A surface of small hydrophobic side chains, glycines and a few charges poses an awkward chemical problem: a binder must cover the greasy parts closely without stranding polar groups away from water. The site here, on malate dehydrogenase, is such a surface, made of a helix with neighbouring loops and strands. An 89-residue minibinder meets it with a sheet and a helix of its own.

The target sequence is MLGTSAFYAPAASVAEMVEAVLLDENRVLAASTYLTGQYGIHDLYVGVPIKLGAGGVKEVIEIDLTEEERAALHRSAAAVRELVEAMKALS

The starting binder is MILLSLEVEEDKEGNIDIVIEFFDDEGNYMVFRLLKNKRTRRYRVILRVEDLLGNVAEVEVEAPTSVPVREIIHRAFHEVEEKMRKLRQ

Co-folded model of the target and the binder:
Amino acid sequence: MLGTSAFYAPAASVAEMVEAVLLDENRVLAASTYLTGQYGIHDLYVGVPIKLGAGGVKEVIEIDLTEEERAALHRSAAAVRELVEAMKALS
Amino acid sequence: MILLSLEVEEDKEGNIDIVIEFFDDEGNYMVFRLLKNKRTRRYRVILRVEDLLGNVAEVEVEAPTSVPVREIIHRAFHEVEEKMRKLRQ
């Protein structure tokens, strides 16, 4: 919608995070976050569910993926990693 | 959203400091900070946004903690959007 708030979506996301922290509600939200081994992926930002509460990010939630879903996730991660490596080679 | 960091600190007086650093889905770089002061019963929100063109805007909003925090957050985003719109003119 032209003329509506361009920042409504980030505002809503931040509100969810702040409420989860202040009220210790253990909310689950989707965000691209840096993985350190979750889903077998490391050193890469990937969209995953995260649990928020008092103290901030409590965990990256590792849901059970079907074989097809896991393969698709790893193909996506590999494509992003190839792009990152290509950008490094150009420097 | 690409969440870069979410830091939460609480001091011994019970004051809370939340800092969220992220990119929104449009590629804007955002740093959001909320300070909840227990003694004064006030929220203070500081929001900084940098768009893909390099324009930077920052706003500060205060309100009593009796105001729903969601309302103060949306107010800050509305105000910074207005500032960004003026910079793009």
């Amino acid at each position: 919608m032209l003329g509506t708030s361009a920042f409504y979506a980030p505002a809503a996301s931040v509100a969810e995070m702040v409420e989860a922290v202040l009220l210790d509600e253990n909310r689950v939200l989707a965000a691209s976050t840096y993985l350190t081994g979750q889903y077998g992926i490391h050193d890469l930002y990937v969209g995953v569910p995260i649990k928020l509460g008092a103290g901030g990010v409590k965990e990256v939630i590792e849901i059970d993926l079907t074989e097809e879903e896991r393969a698709a996730l790893h193909r996506s991660a590999a494509a992003v990693r190839e792009l990152v490596e290509a950008m490094k080679a150009l420097s | 959203m690409i969440l870069l960091s979410l830091e939460v600190e609480e001091d011994k007086e019970g004051n809370i400091d939340i800092v969220i650093e992220f990119f929104d889905d449009e590629g804007n770089y955002m740093v959001f900070r909320l300070l909840k002061n227990k003694r004064t019963r006030r929220y203070r929100v500081i929001l900084r946004v940098e768009d893909l063109l390099g324009n930077v805007a920052e706003v500060e909003v205060e309100a009593p903690t009796s105001v729903p925090v969601r309302e103060i957050i949306h107010r800050a985003f509305h105000e910074v959007e207005e500032k960004m719109r003026k910079l793009r003119q």

All structures and outcomes here are computed, so every ranking is a prediction about binding and none is a measurement. Mutations are always in the binder. Each variant is made from, and compared with, the baseline, meaning the best design so far.

Ile73Phe/Glu81Val ranks worse than the starting design. In the binder's helix, Ile73 rests against target Val14, Ala15 and Val18, whereas phenylalanine meets Ala11 and Val14. Binder Glu81 hydrogen-bonds to target Ser5 and the Ala6 backbone, which valine cannot do, and only its contact with target Phe7 survives. Either mutation could be responsible.

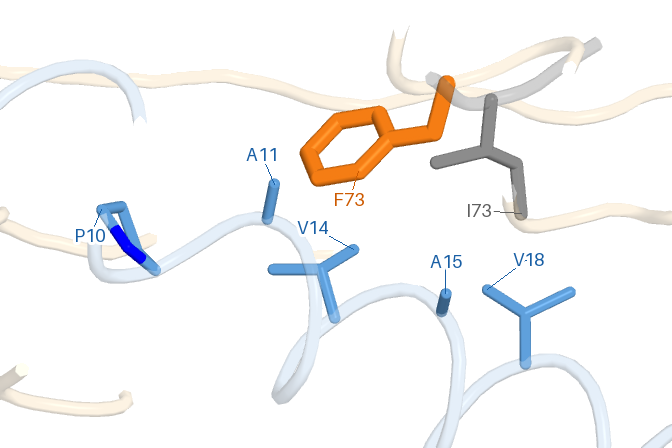
Ile73Phe beside target Ala11, Val14, Ala15 and Val18, with the old side chain gray, the new one orange and target residues blue. Only one of the repeated predictions is pictured each time, with dashes for its possible hydrogen bonds; only those that persist from model to model count as bonds in the text.

Phe32Ile/His74Arg leaves the ranking about where it was. On the binder's third strand, isoleucine keeps target Val14 but gives up Val18, which binder Leu34 picks up. Arginine finds no lasting partner where the helix residue His74 touched target Tyr8, Ala11 and Ala12, so those contacts seem dispensable. The baseline stays.

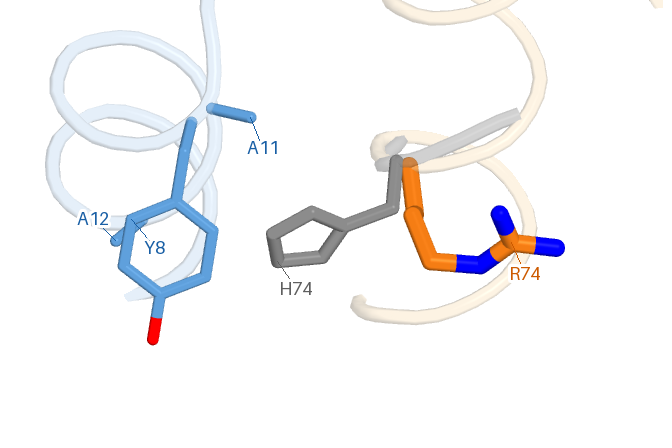
His74Arg with target Tyr8, Ala11 and Ala12.

Met30Phe/Val69Asn also makes little difference. Phenylalanine covers target Phe7 and Pro10 from the third strand just as methionine does, one hydrophobic group standing in for another. In the binder's helix, the polar asparagine keeps target Leu22 and lets go of Val18. Neither mutation is retained.

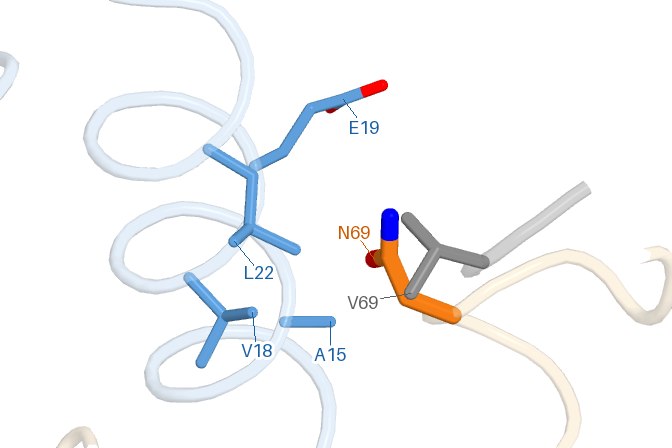
Val69Asn near target Ala15, Val18, Glu19 and Leu22.

With Ile2Val/Leu4Ile, the design ranks about the same. Both positions lie on the binder's first strand. Val2 still reaches target Ser32 and Tyr45, while Ile4 only grazes the Tyr45 that leucine lay against. This edge appears to tolerate modest changes of shape, and the starting design remains the baseline.

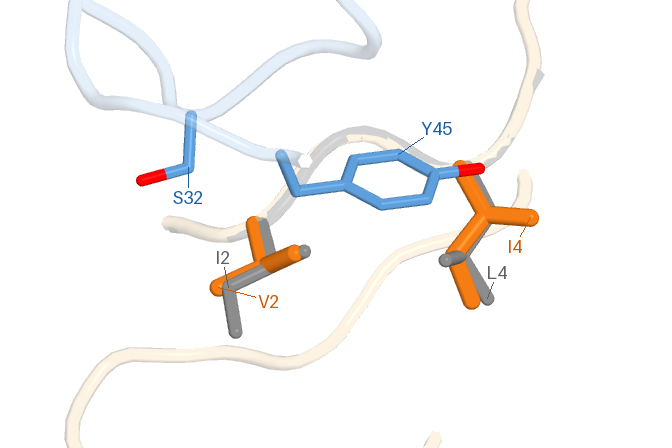
Ile2Val and Leu4Ile next to target Ser32 and Tyr45.

Phe32Tyr/Ile73Pro ranks better and becomes the baseline. Tyrosine preserves the ring's contacts with target Val14 and Val18. Proline keeps target Val14 and Ala15 and trades Val18 for Ala11, while binder Val69 gains target Glu19. Proline usually strains a helix, but its compact ring may sit well against these small side chains. The two mutations arrive together, so neither can claim the gain.

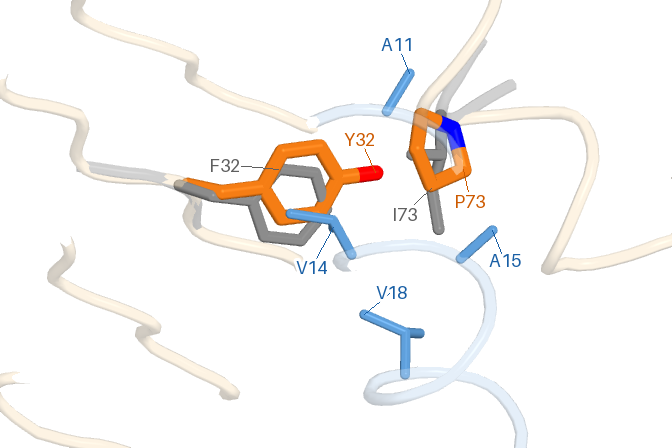
Ile73Pro and Phe32Tyr with target Ala11, Val14, Ala15 and Val18.

Ile2Glu/Val8Glu ranks better again, and both mutations are carried forward. Binder Glu2 touches the same target residues as isoleucine, Ser32 and Tyr45. Further along the first strand, Glu8 retains target Val21 and Gly55 and adds a hydrogen bond to the Gly55 backbone, and binder Leu6 gains target Val21. Glycine leaves its backbone accessible to a polar partner, making that bond a plausible contributor.

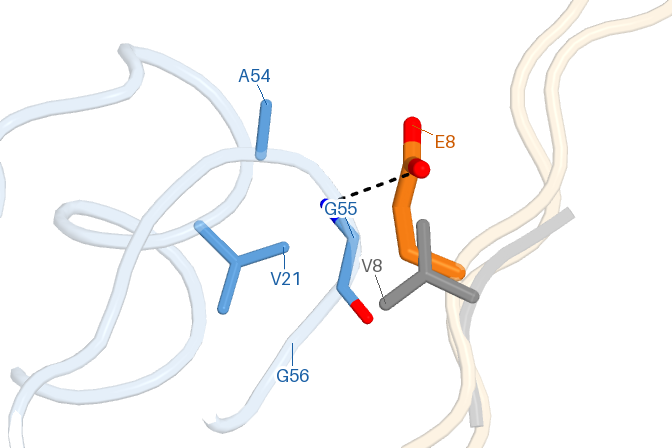
Val8Glu beside target Val21, Ala54, Gly55 and Gly56.

Leu3Ala/Pro73Leu ranks far worse. Binder Leu3 lies against target Met17 and makes a backbone hydrogen bond to Ser32, while alanine merely brushes Ser32. Binder Met1 loses its own backbone bond to that serine, and binder Glu2 and Leu4 leave target Tyr45. Since Leu73 keeps proline's partners, target Val14 and Ala15, the loosened first strand is the likelier cause.

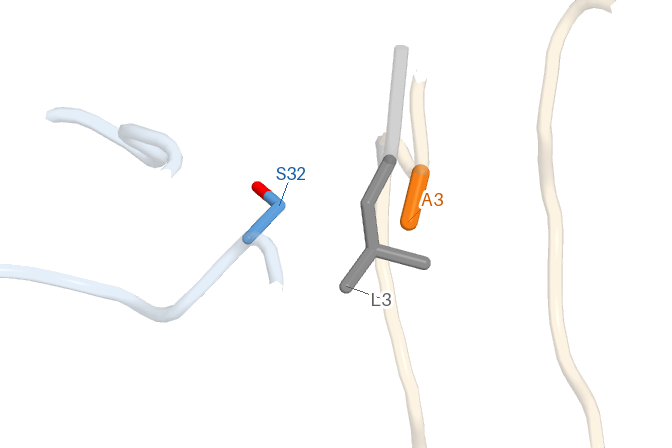
Leu3Ala near target Ser32, with the old binder laid onto the new pose.

The ranking is worse for Phe22Met/Glu81Lys. On the second strand, methionine holds target Val14 but misses the Pro10 that the ring covered. Lysine, with no side-chain acceptor, forfeits the glutamate's hydrogen bonds to target Ser5 and Ala6. It still touches target Phe7, but binder Met30, Phe77 and Val80 no longer do, suggesting that Glu81 helps hold this loop against the binder.

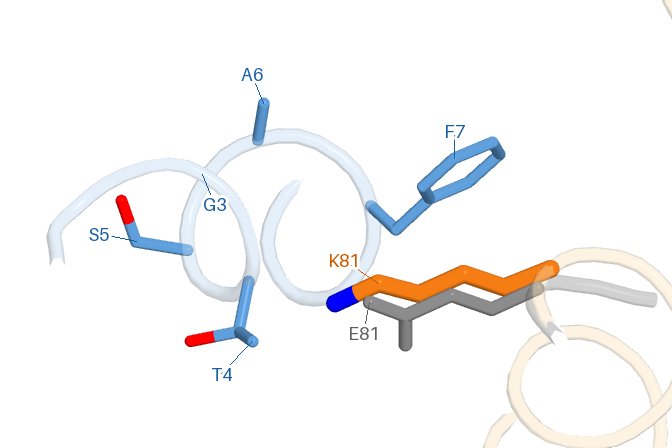
Glu81Lys alongside the target stretch from Gly3 to Phe7.

Leu6Met/Glu8Ile ranks far worse. Binder Leu6 nestles among target Met17, Val21, Leu52, Gly56 and Val57, and the unbranched methionine misses Val21 and Val57. Ile8 stays against target Val21 and Gly55 but cannot hydrogen-bond through its side chain. Both the hydrophobic fit and the polar link suffer, and their costs cannot be separated.

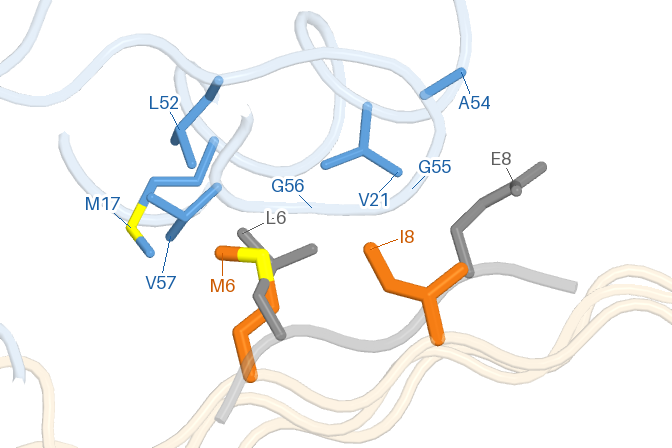
Leu6Met and Glu8Ile among target Met17, Val21, Leu52 and Ala54 to Val57.

Leu4Glu/Tyr32Lys also ranks far worse, and the binder cannot be placed reliably, so no new contacts can be read. In the baseline, binder Leu4 touches target Tyr45 and binder Tyr32 covers target Val14 and Val18. A lysine facing those valines would have little to pay for the water it sheds, though the glutamate may hurt too.

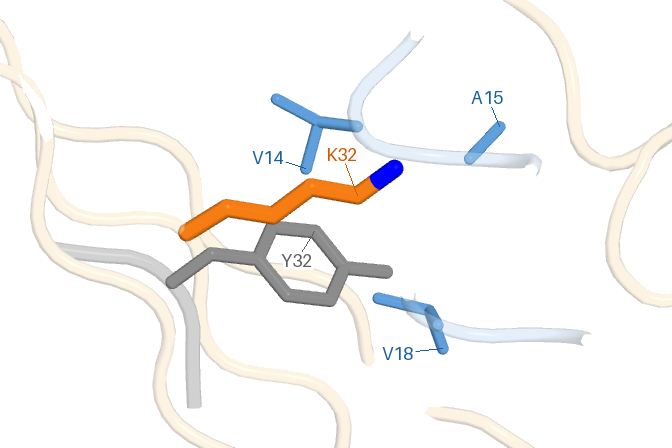
Tyr32Lys with target Val14, Ala15 and Val18.

Glu2Gln/Phe77Glu ranks about level with the baseline and is not kept. Gln2 preserves the contacts with target Ser32 and Tyr45. In the binder's helix, Phe77 spans target Phe7, Pro10, Ala11 and Val14, whereas glutamate just skims Val14. Binder Arg70 gains a salt bridge to target Glu16, but the contacts do not really explain why losing the ring costs so little.

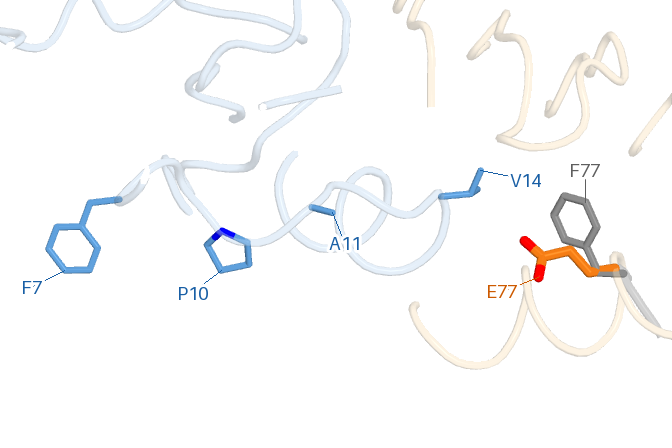
Phe77Glu facing target Phe7, Pro10, Ala11 and Val14.

Met1Thr/Leu6Gln ranks far worse. At the binder's N terminus, threonine scarcely reaches target Ser13 and lacks methionine's contact with Met17 and backbone bond to Ser32. Gln6 keeps only target Val21 and Gly56, leaving Met17, Leu52 and Val57. An amide is probably a poor match for that hydrophobic pocket, although the first strand is disturbed at both positions.

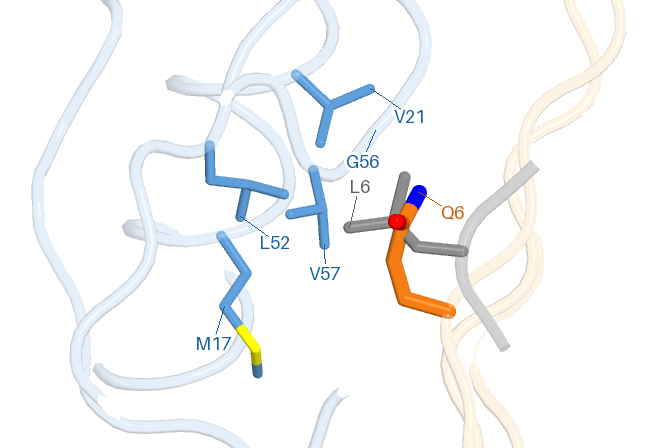
Leu6Gln amid target Met17, Val21, Leu52, Gly56 and Val57.

Glu2Lys/Ile20Leu ranks better, giving a new baseline. Lys2 keeps target Tyr45 and drops Ser32. On the second strand, Leu20 adds target Val14 to the Met17 that isoleucine already touches. Leucine branches farther from the backbone, which may help it reach across the target helix, but the charge reversal at binder position 2 could also contribute.

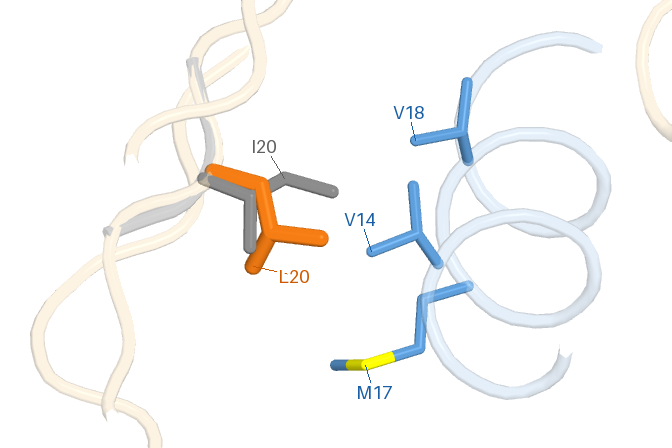
Ile20Leu against target Val14, Met17 and Val18.

Glu8Arg/Asp24Glu ranks worse. Arginine exchanges the hydrogen bond to target Gly55 for bonds to the backbone of Val21 and Leu22, and touches Ala54, while binder Leu6 loses target Gly56. On the second strand, Glu24 meets target Pro10 as aspartate does. Where a hydrogen bond lands may therefore matter more than simply having one.

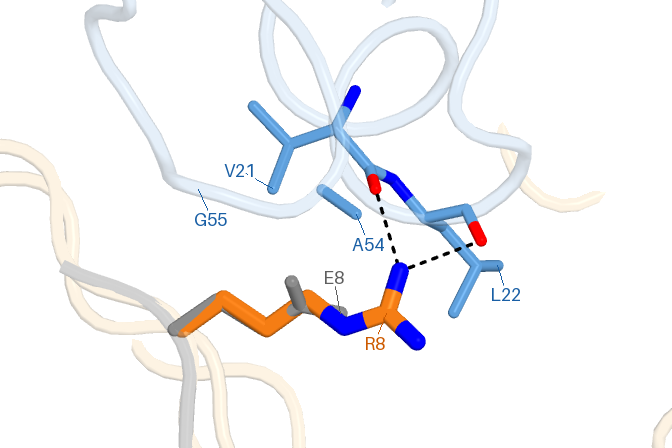
Glu8Arg with target Val21, Leu22, Ala54 and Gly55.

Asp24Arg/Phe77Gln ranks far worse and yields no trustworthy model of the complex. Both original side chains touch target Pro10, and the ring also covers Phe7, Ala11 and Val14. Since glutamate at binder position 77 was tolerated earlier, losing the ring is an incomplete explanation. Suspicion falls on the long, positive Arg24 or on the combination.

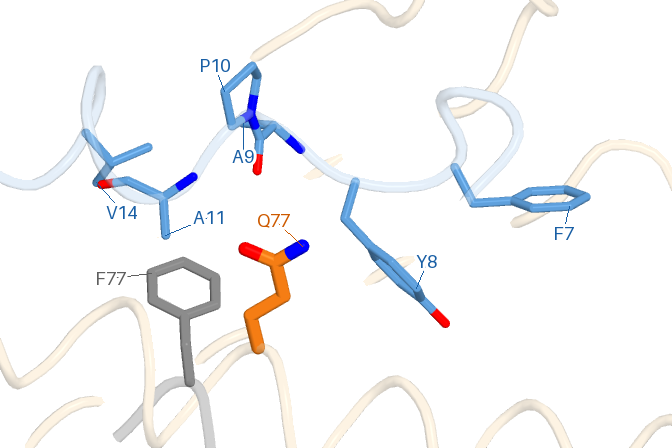
Phe77Gln near target Phe7, Pro10, Ala11 and Val14.

Lys2Ile/Glu8Val, which restores two starting residues, ranks far worse. Ile2 regains target Ser32 alongside Tyr45. Val8 still touches target Val21 and Gly55, but the hydrogen bond is gone, and binder Leu6 slips off target Val21 and Leu52. This mirrors the earlier gain and suggests that Glu8 helps seat its leucine neighbour, though position 2 again changes with it.

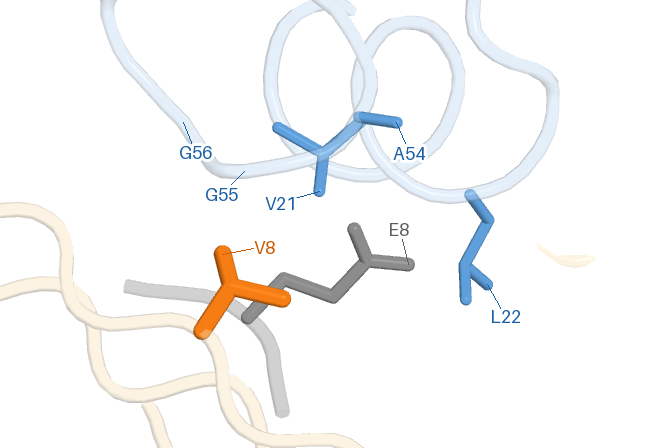
Glu8Val beside target Val21, Leu22 and Ala54 to Gly56.

Leu6Glu/Pro73Ala likewise ranks far worse. Glutamate retains target Gly56 but abandons Val21, Leu52 and Val57, as one might expect of a charge offered a greasy pocket. In the binder's helix, alanine keeps target Ala15 but loses Val14. Hydrophobic cover thus thins in two places at once.

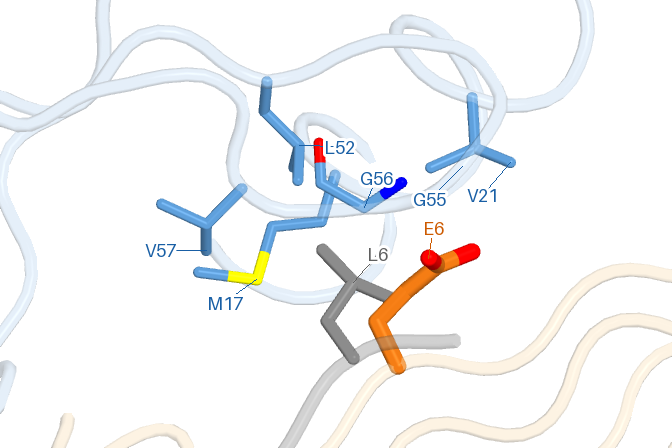
Leu6Glu with target Met17, Val21, Leu52 and Gly55 to Val57.

For Leu6Tyr/Arg70Tyr, the ranking is far worse. Tyr6 touches target Val21, Gly55 and Gly56 but not Leu52 or Val57, and binder Glu8 loses contact with target Val21 and Gly55, suggesting that the ring fits poorly and crowds its neighbour. In the binder's helix, Tyr70 still touches target Glu19 but gives up arginine's salt bridge to it and the contact with Ala15.

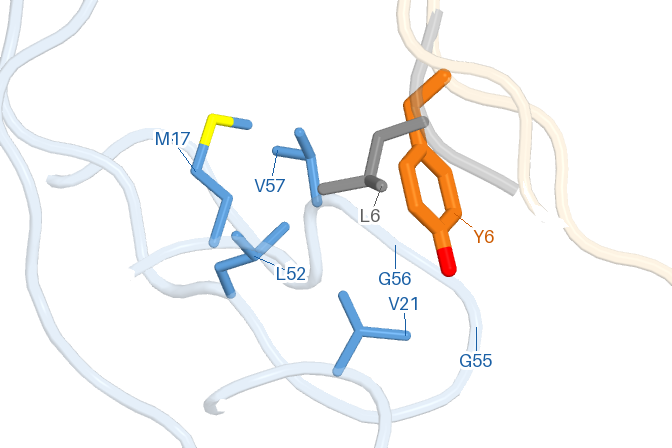
Leu6Tyr among target Met17, Val21, Leu52 and Gly55 to Val57.

The best design overall carries Ile2Lys/Val8Glu/Ile20Leu/Phe32Tyr/Ile73Pro. It ranks far better than the start, and its interface is predicted with confidence.

Its sequence is MKLLSLEEEEDKEGNIDIVLEFFDDEGNYMVYRLLKNKRTRRYRVILRVEDLLGNVAEVEVEAPTSVPVREIPHRAFHEVEEKMRKLRQ

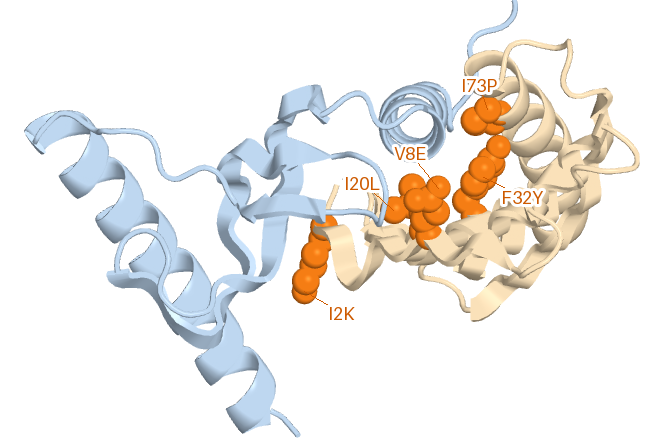
The final complex, with the target pale blue, the binder pale orange and the side chains that differ from the start as orange spheres.

The predictions favor a well-seated first strand. Binder Met1 and Leu3 pair with the backbone of target Ser32 and cover Met17, Leu6 fits among target Val21, Leu52 and Val57, and Glu8 hydrogen-bonds to the backbone of target Gly55. Every variant that replaces binder Leu6 or Glu8 ranks lower, although each carries a second mutation. Binder position 2 is more accommodating and accepts either charge.

Along the target helix, the models favor close, largely hydrophobic cover of Pro10, Val14, Ala15, Met17 and Val18, supplied by binder Leu20, aromatic rings at 22 and 32, and the compact Pro73. Polar partners flank this core, with binder Glu81 bonding to target Ser5 and Ala6, and binder Arg70 pairing with target Glu19. Binder positions 30, 69 and 74 appear more forgiving, and the evidence at 77 is mixed.

The changes to avoid, on these paired predictions, are shortening binder Met1 or Leu3, putting polar, unbranched or aromatic side chains at 6, removing the carboxylates at 8 or 81, and introducing positive charge at 24 or 32.